The target is a DUF732 domain-containing protein from Intrasporangiaceae.

Target sequence: MALGAATALFALVTLSACSSTDEPSATTEQKQSADANAPQSASADRREQFLPLLRKYHDQLTWPPGRDVTPDEMWQGIAPNSGQVVLDDTAAQGEVGFRNLCAWALTAIDTVKAAKDTADVRKGLLQSQKLMPGGEAFSQAMADELVLDNIEKTQQFVAANKCDDSS

Starting nanobody, numbered sequentially along the chain: QVKLEESGGGLVQAGRSLRLSCAASEHLSNYFLVGWFRQAPGKERESVAVILNGEILTSYADSVKGRFTISRDNAKKTLYLQMNSLKPEDTAVYYCAAFNPRYLPRWSWGQGTQVTVSS

Structure prediction before any mutation:
């Protein structure tokens, strides 16, 4: 029964290695070119993941003549900040929906100022609500005012959301 | 980027009330649109109630008008949804969301809170 105590004196397990050694090797290193390439590689990977989502939602909507914002154009506006944000399906839906609604709102203003028929732009505003969640009553209000060539709500939307500055 | 965190969901009996809260990491007055959305099993996400800050306008889905009330407390950075006269059809995951055209992504979403209305 006391034998275990004697064996517990294996305290010589003290391989205290060292020492002191000391010599730390020089550990300053070669900060590598890998860091220099990481942002470009990460951006290309994010583009490859996100661009198909943008195209998926872009192709579900109708775009006004002369104001079709392509998936590549949307990506160019995103790319400078893409490394720090979540770019998933919901982000793509929101980006496309916003750009589409802006495009139709700007075109609606042009149409009324040119005294042209508003049927197509009213349809465009209404179809854009497919991808602009929470904006359905607002899209309807803009389309309704255009029946009377009124652009007040549409101009407020463009100004508040900086639709001309969305690049 | 605002962080949004919903609370107040749970199991409630039809006809009763529930109040949802959404805590935001920054002031909600900075946003063009703030609101509540929901997604029922097998359905697409839909808007429930939204506030448009530029117009001081509140909009409700037809299915909840007269029963639900959206409100906010700017000092507490909190958005609320008061849900009265609940129906089994109101069963869904409820999401808080905010839209700012100057942010990327332009929409910020919470993680959601489950509301289950039993008959």
């Amino acid at each position: 029964m006391a034998l275990g105590a004697a064996t517990a004196l294996f305290a010589l397990v003290t391989l205290s290695a060292c020492s002191s050694t000391d010599e730390p090797s020089a550990t300053t290193e070669q900060k590598q070119s890998a860091d220099a390439n990481a942002p470009q590689s990460a951006s290309a990977d994010r583009r490859e993941q996100f661009l198909p989502l943008l195209r998926k939602y872009h192709d579900q909507l109708t775009w006004p003549p002369g104001r079709d914002v392509t998936p590549d154009e949307m990506w160019q506006g995103i790319a400078p900040n893409s490394g720090q944000v979540v770019l998933d399906d919901t982000a793509a839906q929101g980006e496309v929906g916003f750009r589409n609604l802006c495009a139709w709102a700007l075109t609606a203003i042009d149409t009324v100022k040119a005294a042209k028929d508003t049927a197509d732009v009213r349809k465009g505003l209404l179809q854009s609500q497919k991808l602009m969640p929470g904006g359905e009553a607002f899209s309807q209000a803009m389309a309704d005012e255009l029946v009377l060539d009124n652009i007040e709500k549409t101009q407020q939307f463009v100004a508040a959301n900086k639709c001309d500055d969305s690049s | 980027q605002v962080k949004l965190e919903e609370s107040g969901g749970g199991l409630v009996q039809a006809g009763r009330s529930l109040r949802l809260s959404c805590a935001a990491s920054e002031h909600l007055s900075n946003y063009f649109l703030v609101g509540w959305f929901r997604q029922a099993p097998g359905k697409e996400r839909e808007s429930v109630a939204v506030i448009l800050n530029g117009e001081i306008l509140t909009s409700y889905a037809d299915s909840v008008k007269g029963r639900f009330t959206i409100s906010r407390d700017n000092a507490k950075k909190t958005l609320y949804l008061q849900m009265n006269s609940l129906k089994p059809e109101d069963t869904a995951v409820y999401y808080c969301a905010a839209f700012n055209p100057r942010y990327l992504p332009r929409w910020s979403w919470g993680q959601g809170t489950q509301v289950t209305v039993s008959s």

All structures and binding effects described here are computer predictions, not measurements.

## Step 1: L33P

With L33P in CDR1, the nanobody is predicted to bind much more weakly. L33 rests against target G134, whereas the proline variant cannot be placed reliably on the target. Proline restricts the backbone and lacks an amide hydrogen, so it may distort the loop. The starting design remains the template, the best design so far and the basis for the next step.

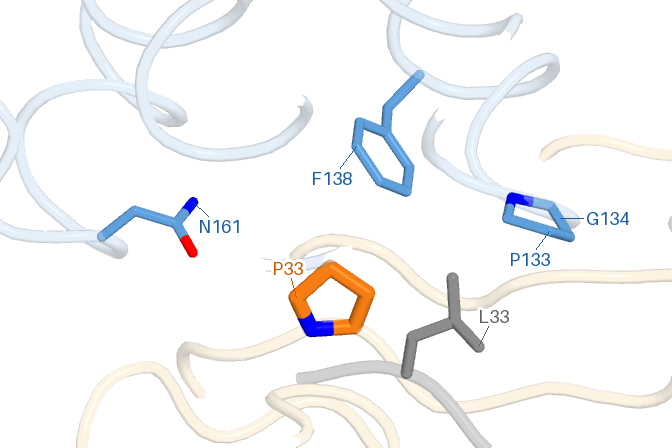
L33P near target P133, G134 and F138, with the old side chain in gray, the new one in orange and target residues in blue. The close-ups each come from a single predicted structure, whose polar contacts are dashed; a bond that most other predictions lack is treated as absent in the text.

## Step 2: L52D and F99K

Pairing L52D in CDR2 with F99K in CDR3 makes the modelled interaction much weaker. In the template, L52 touches target F138, and F99 lies against target F98 and M132. The variant has no dependable binding mode. Burying charges against these nonpolar side chains is probably costly, though either mutation could be responsible. Neither is kept.

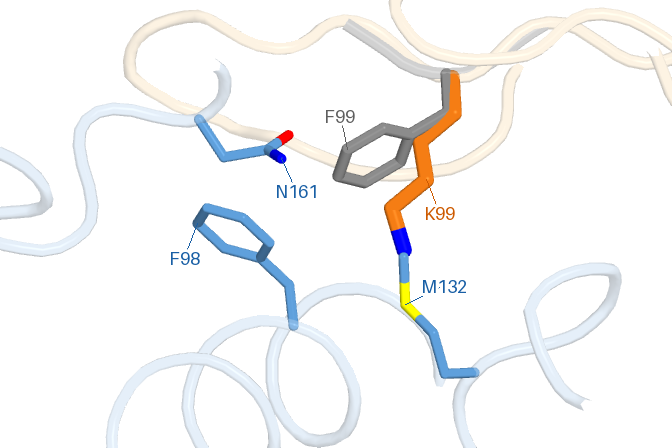
F99K beside target F98, M132 and N161, with the variant laid onto the earlier design's pose.

## Step 3: F32Y and L52F

F32Y in CDR1 and L52F in CDR2 together weaken predicted binding sharply, and both are dropped. Binder F32 meets target F157, A160 and N161, while L52 meets target F138; after the change, the arrangement of the complex is uncertain. Both mutations add bulk, a hydroxyl in one case and a ring in the other, so crowding is a plausible cause.

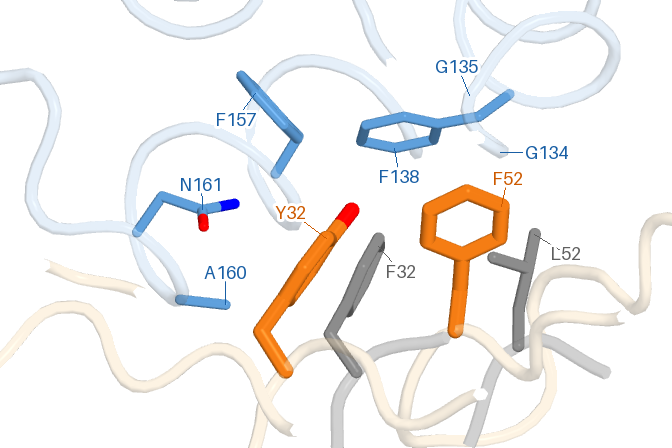
F32Y and L52F among target F138, F157, A160 and N161.

## Step 4: Y31F

Y31F removes a hydroxyl from CDR1, and the modelled interaction gets stronger. Neither tyrosine nor phenylalanine makes a lasting target contact here. However, the binder shifts, and its CDR2 residue L57 gains a contact with target A137. The benefit therefore seems indirect, perhaps arising from how the loops sit. This variant becomes the template.

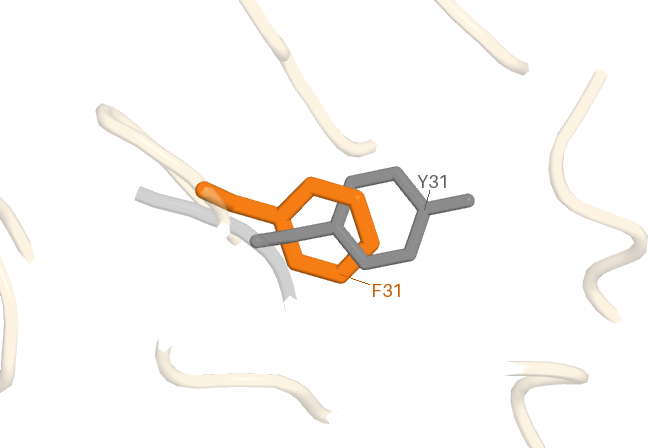
Y31F, with no target residue close enough to be drawn.

## Step 5: L57S and R102K

The variant carrying L57S in CDR2 and R102K in CDR3 is predicted to bind far more weakly. L57 covers target A137 and F138, and serine holds neither. R102 lies against target K162 despite their like charges; lysine keeps the charge and only grazes that residue. The binder also moves, separating its V50 from target G134 and its L104 from target L87. The template is unchanged.

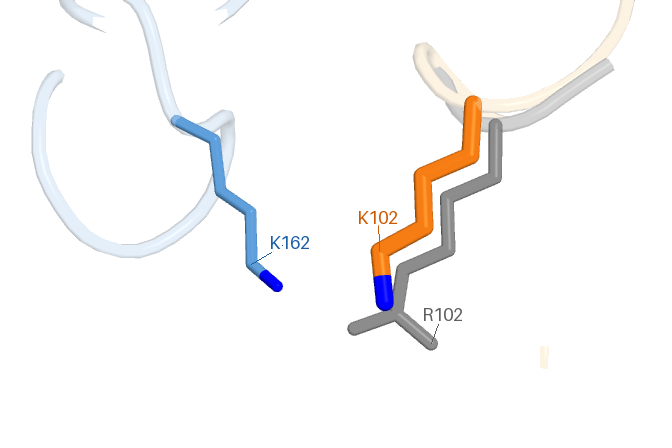
R102K beside target K162, with the old binder laid onto the new pose.

## Step 6: L57S

On its own, L57S makes the modelled interaction much weaker, so R102K is not needed to explain the previous loss. The contacts with target A137 and F138 again disappear. In the shifted complex, binder V50 leaves target G134, while binder W109 reaches target P133. Serine appears too short and polar to replace leucine on this patch, and L57 stays.

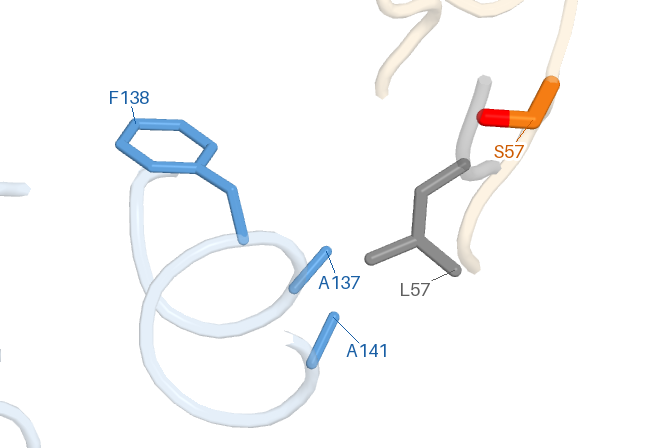
L57S near target A137, F138 and A141.

## Step 7: N53S and R106S

When N53S in CDR2 joins R106S in CDR3, predicted binding is far weaker. N53 only brushes target F138, Q156 and A160. R106 lies along target E95 and F98 and forms a salt bridge with E95, although the target's positive R99 is nearby. No convincing complex emerges for the variant. Losing the arginine is the likelier cause, but this step cannot separate the two mutations, and both are discarded.

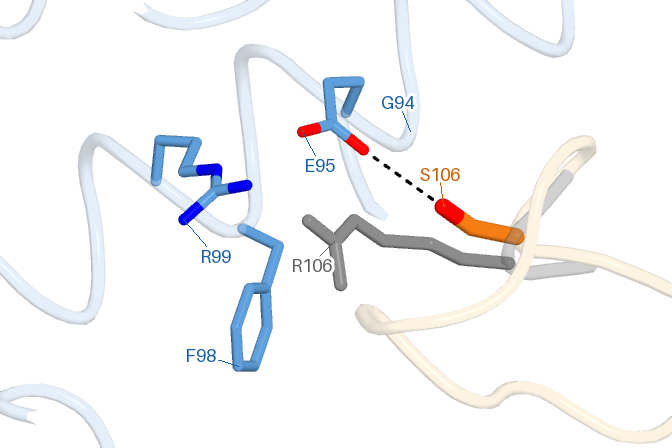
R106S beside target E95, F98 and R99.

## Step 8: N30S and L104V

With N30S in CDR1 and L104V in CDR3, the nanobody is predicted to bind more tightly. Position 30 has no stable target contact before or after. L104 spreads across target I78, N81, S82, V85 and L87, while the smaller valine retains only N81. These contacts do not explain the gain, and neither mutation can be credited alone. Both enter the template.

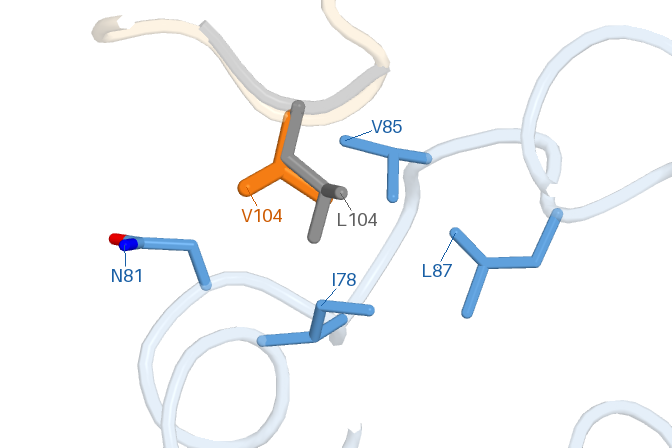
L104V near target I78, N81, V85 and L87, with the old binder laid onto the new pose.

## Step 9: L33Y and F99Y

L33Y and F99Y introduce two tyrosines, and the modelled interaction gets much weaker. The template sets L33 against target G134 and F99 against target G94, F98 and M132. The variant's position on the target is unresolved. A large ring at 33 may not fit, or a hydroxyl at 99 may be buried without a partner. Neither mutation is carried forward.

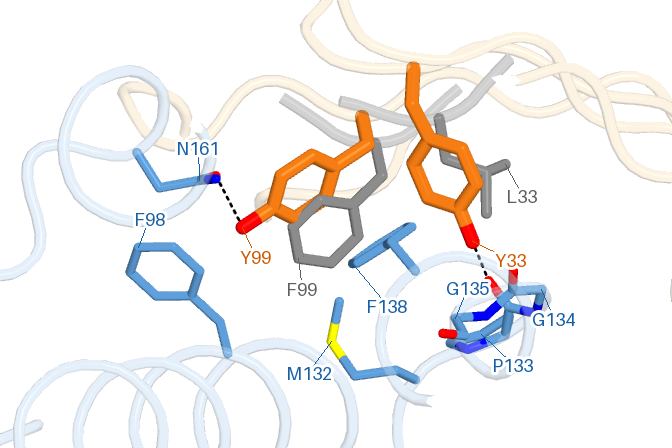
L33Y and F99Y near target F98, M132, P133 and G134.

## Step 10: L57S and P105A

Combining L57S with P105A in CDR3 gives much weaker predicted binding, so the template stands. L57 contacts target A137 and F138, and P105 contacts target V85 and A91. With both side chains trimmed, no reliable complex is found. L57S was already damaging alone, so this step says little about the proline.

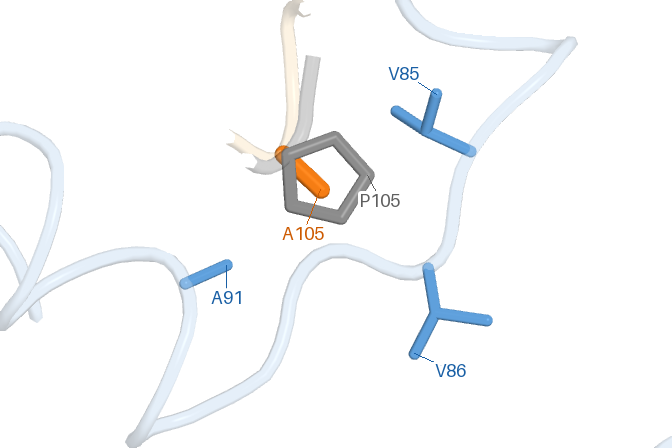
P105A beside target V85, V86 and A91.

## Step 11: L33I and V50S

L33I in CDR1 and V50S in CDR2 together make the modelled interaction stronger. Isoleucine keeps leucine's contact with target G134 and adds G135. At position 50, valine's nonpolar contact with target G134 gives way to a hydrogen bond from serine to that residue's backbone. Elsewhere, binder F32 gains target L101, and binder L52 gains target A137.

Glycine leaves its backbone accessible, which may explain why a small polar partner suits this loop. The gain belongs to the pair, and both mutations join the template.

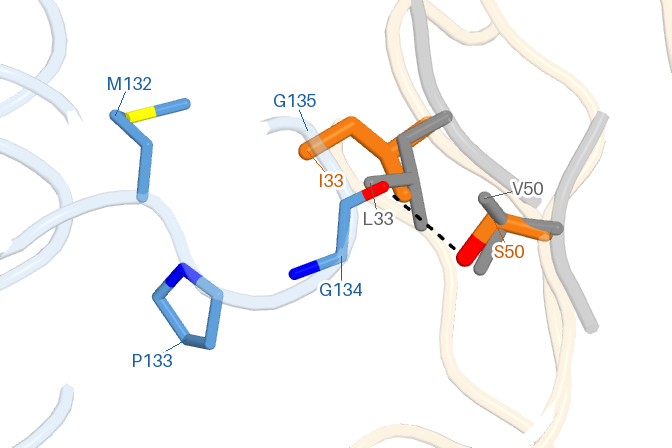
L33I and V50S along target M132, P133, G134 and G135.

## Step 12: L57S

Applied to the updated template, L57S makes predicted binding much weaker. Leucine's contact with target F138 is lost, and the effect spreads to CDR1: binder F32 parts from target L101 and M132, and binder I33 from target G135. L57 is retained; it probably helps seat the neighbouring loop as well as covering its own patch.

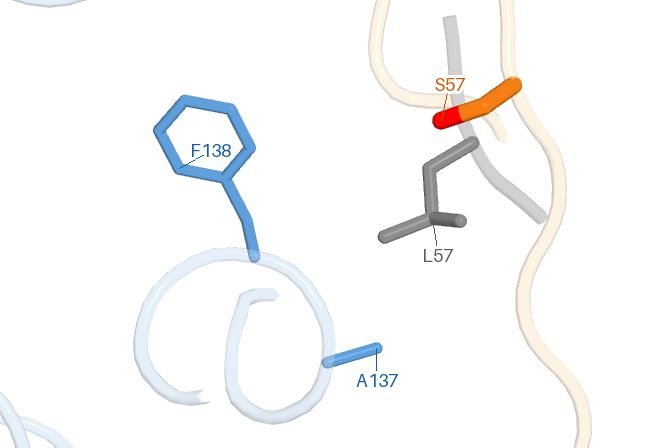
L57S beside target A137 and F138.

## Step 13: P105A

With P105A alone, the modelled interaction gets far weaker. Proline fits against target V85 and A91, whereas alanine only skims these and V86. The binder shifts: its V104 gains target V85, but its L52 loses target A137, and its N53 loses both a contact with target F138 and a hydrogen bond to target N161. The proline ring likely supplies both nonpolar surface and loop rigidity. P105 stays.

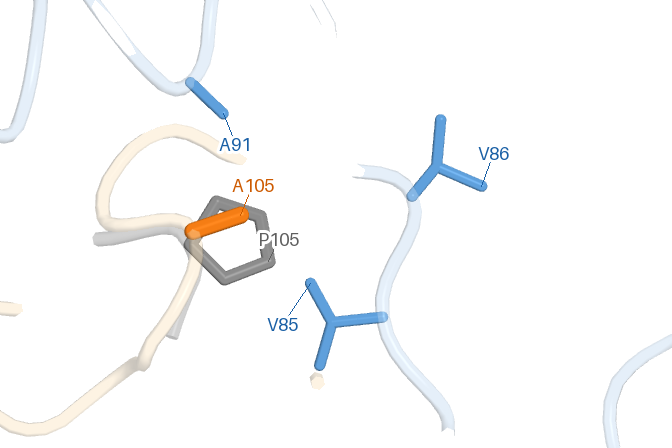
P105A near target V85, V86 and A91.

## Step 14: S50R

The S50R variant is predicted to bind much more weakly and is set aside. Serine hydrogen-bonds to the backbone of target G134, while the arginine variant finds no well-defined placement. Both valine and serine have been accommodated here, which suggests that the site has room for a small residue but not a long, charged one.

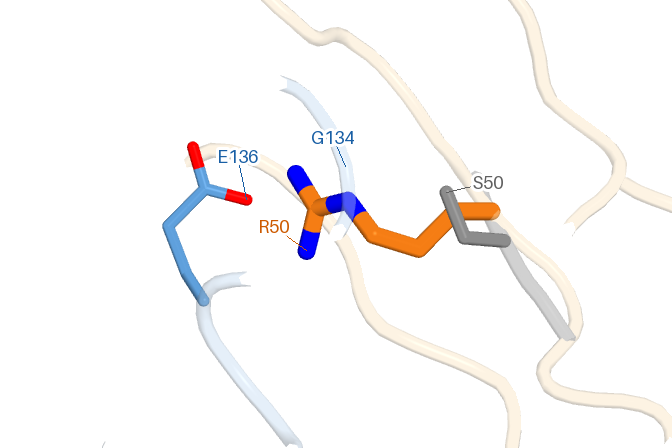
S50R beside target G134 and E136.

## Step 15: S50V and L52D

S50V together with L52D leaves the modelled interaction much weaker. Valine touches target G134 but gives up the hydrogen bond. L52 spans target G135, A137 and F138, whereas aspartate keeps only F138. Binder N53 loses target F138 and N161, and binder F99 loses target G94, although binder V104 gains target I78.

Earlier templates tolerated valine at 50, so suspicion falls on the new charge beside a nonpolar patch, but L52D is not tested alone. Both mutations are dropped.

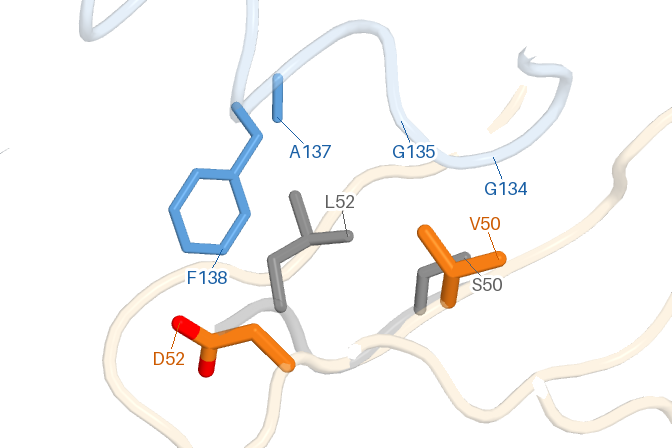
L52D and S50V near target G134, G135, A137 and F138.

## Step 16: F99Y

F99Y adds a single hydroxyl, and predicted binding becomes far weaker. Phenylalanine nestles among target G94, F98 and M132; with tyrosine, the binder cannot be positioned with confidence. This nonpolar site probably lacks either the space or a hydrogen-bond partner for the hydroxyl. The template keeps F99.

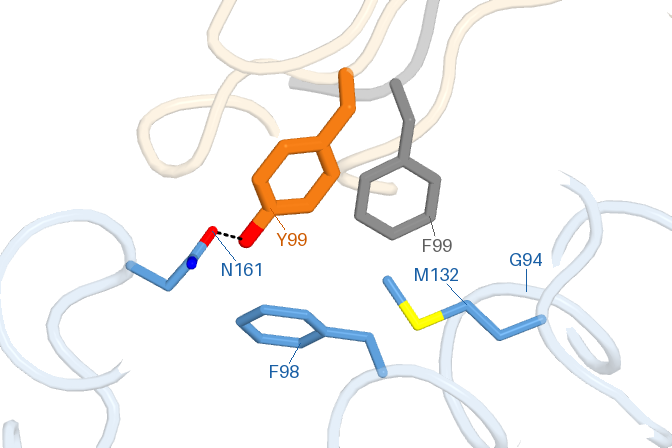
F99Y among target G94, F98, M132 and N161.

## Step 17: V104Y

After V104Y, the nanobody is predicted to bind much more weakly. Tyrosine keeps valine's contact with target N81 and adds I78. Elsewhere, however, binder F32 loses target L101, binder I33 loses target G135, and binder N53 loses its hydrogen bond to target N161. The larger ring seems to gain local contact at the expense of the wider fit, and V104 is retained.

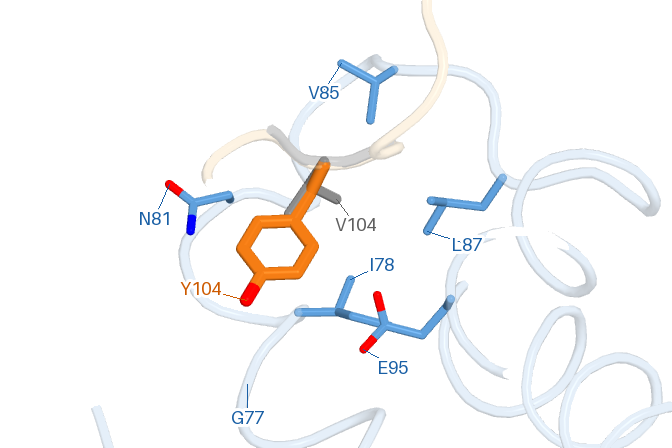
V104Y near target I78, N81, V85 and L87.

## Step 18: F32L and I33F

F32L and I33F move an aromatic ring one place along CDR1, and the modelled interaction gets much weaker. F32 reaches target L101, M132, F138 and F157, whereas leucine reaches only F157. At position 33, phenylalanine keeps target G135 but trades G134 for M132. Binder V104 gains target I78, while binder N53 loses its hydrogen bond to target N161. The new ring apparently cannot stand in for the old one, though the two effects are not separated. Neither mutation is kept.

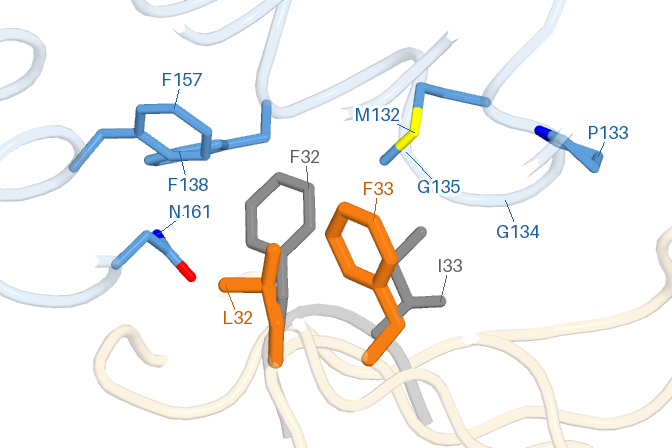
F32L and I33F near target M132, G134, G135, F138 and F157.

## The final design

The best design is the template from step 11. It carries N30S, Y31F, L33I, V50S and L104V, has a confidently modelled interface, and is predicted to bind far more tightly than the starting nanobody.

Final sequence: QVKLEESGGGLVQAGRSLRLSCAASEHLSSFFIVGWFRQAPGKERESVASILNGEILTSYADSVKGRFTISRDNAKKTLYLQMNSLKPEDTAVYYCAAFNPRYVPRWSWGQGTQVTVSS

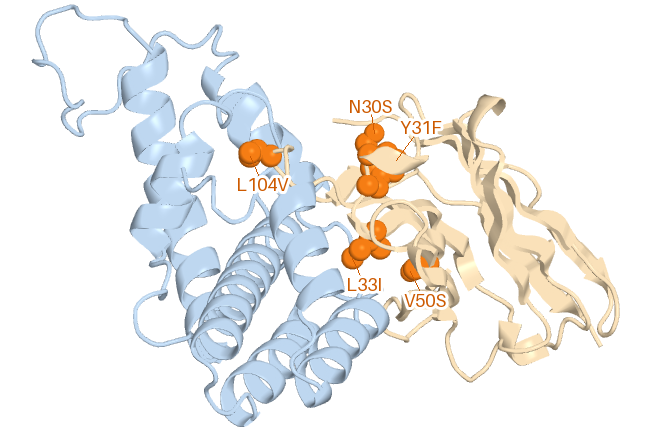
The whole final complex, with the target in pale blue, the binder in pale orange and the side chains that differ from the start as orange spheres.

## What this target wants from a binder

The predictions favor a mostly nonpolar, closely fitted surface. Binder F32 lies against target L101, M132, F138 and F157, and binder F99 against target G94, F98 and M132. Leucines at binder positions 52 and 57 cover target F138, while proline at 105 sits on target V85 and A91. Along target G134 and G135, the favored pairing is isoleucine at 33 with a small hydrogen-bonding serine at 50.

The favored design also keeps a hydrogen bond from binder N53 to target N161 and a salt bridge from binder R106 to target E95, though neither is tested alone. A modest aliphatic residue suits position 104, and phenylalanine is preferred to tyrosine at 31 despite making no steady contact.

The predictions argue against serine at 57, alanine at 105, proline at 33, arginine at 50 and tyrosine at 99 or 104. Charges at 52 or 99 and replacements for F32 also look unfavorable, although that evidence comes only from paired mutations.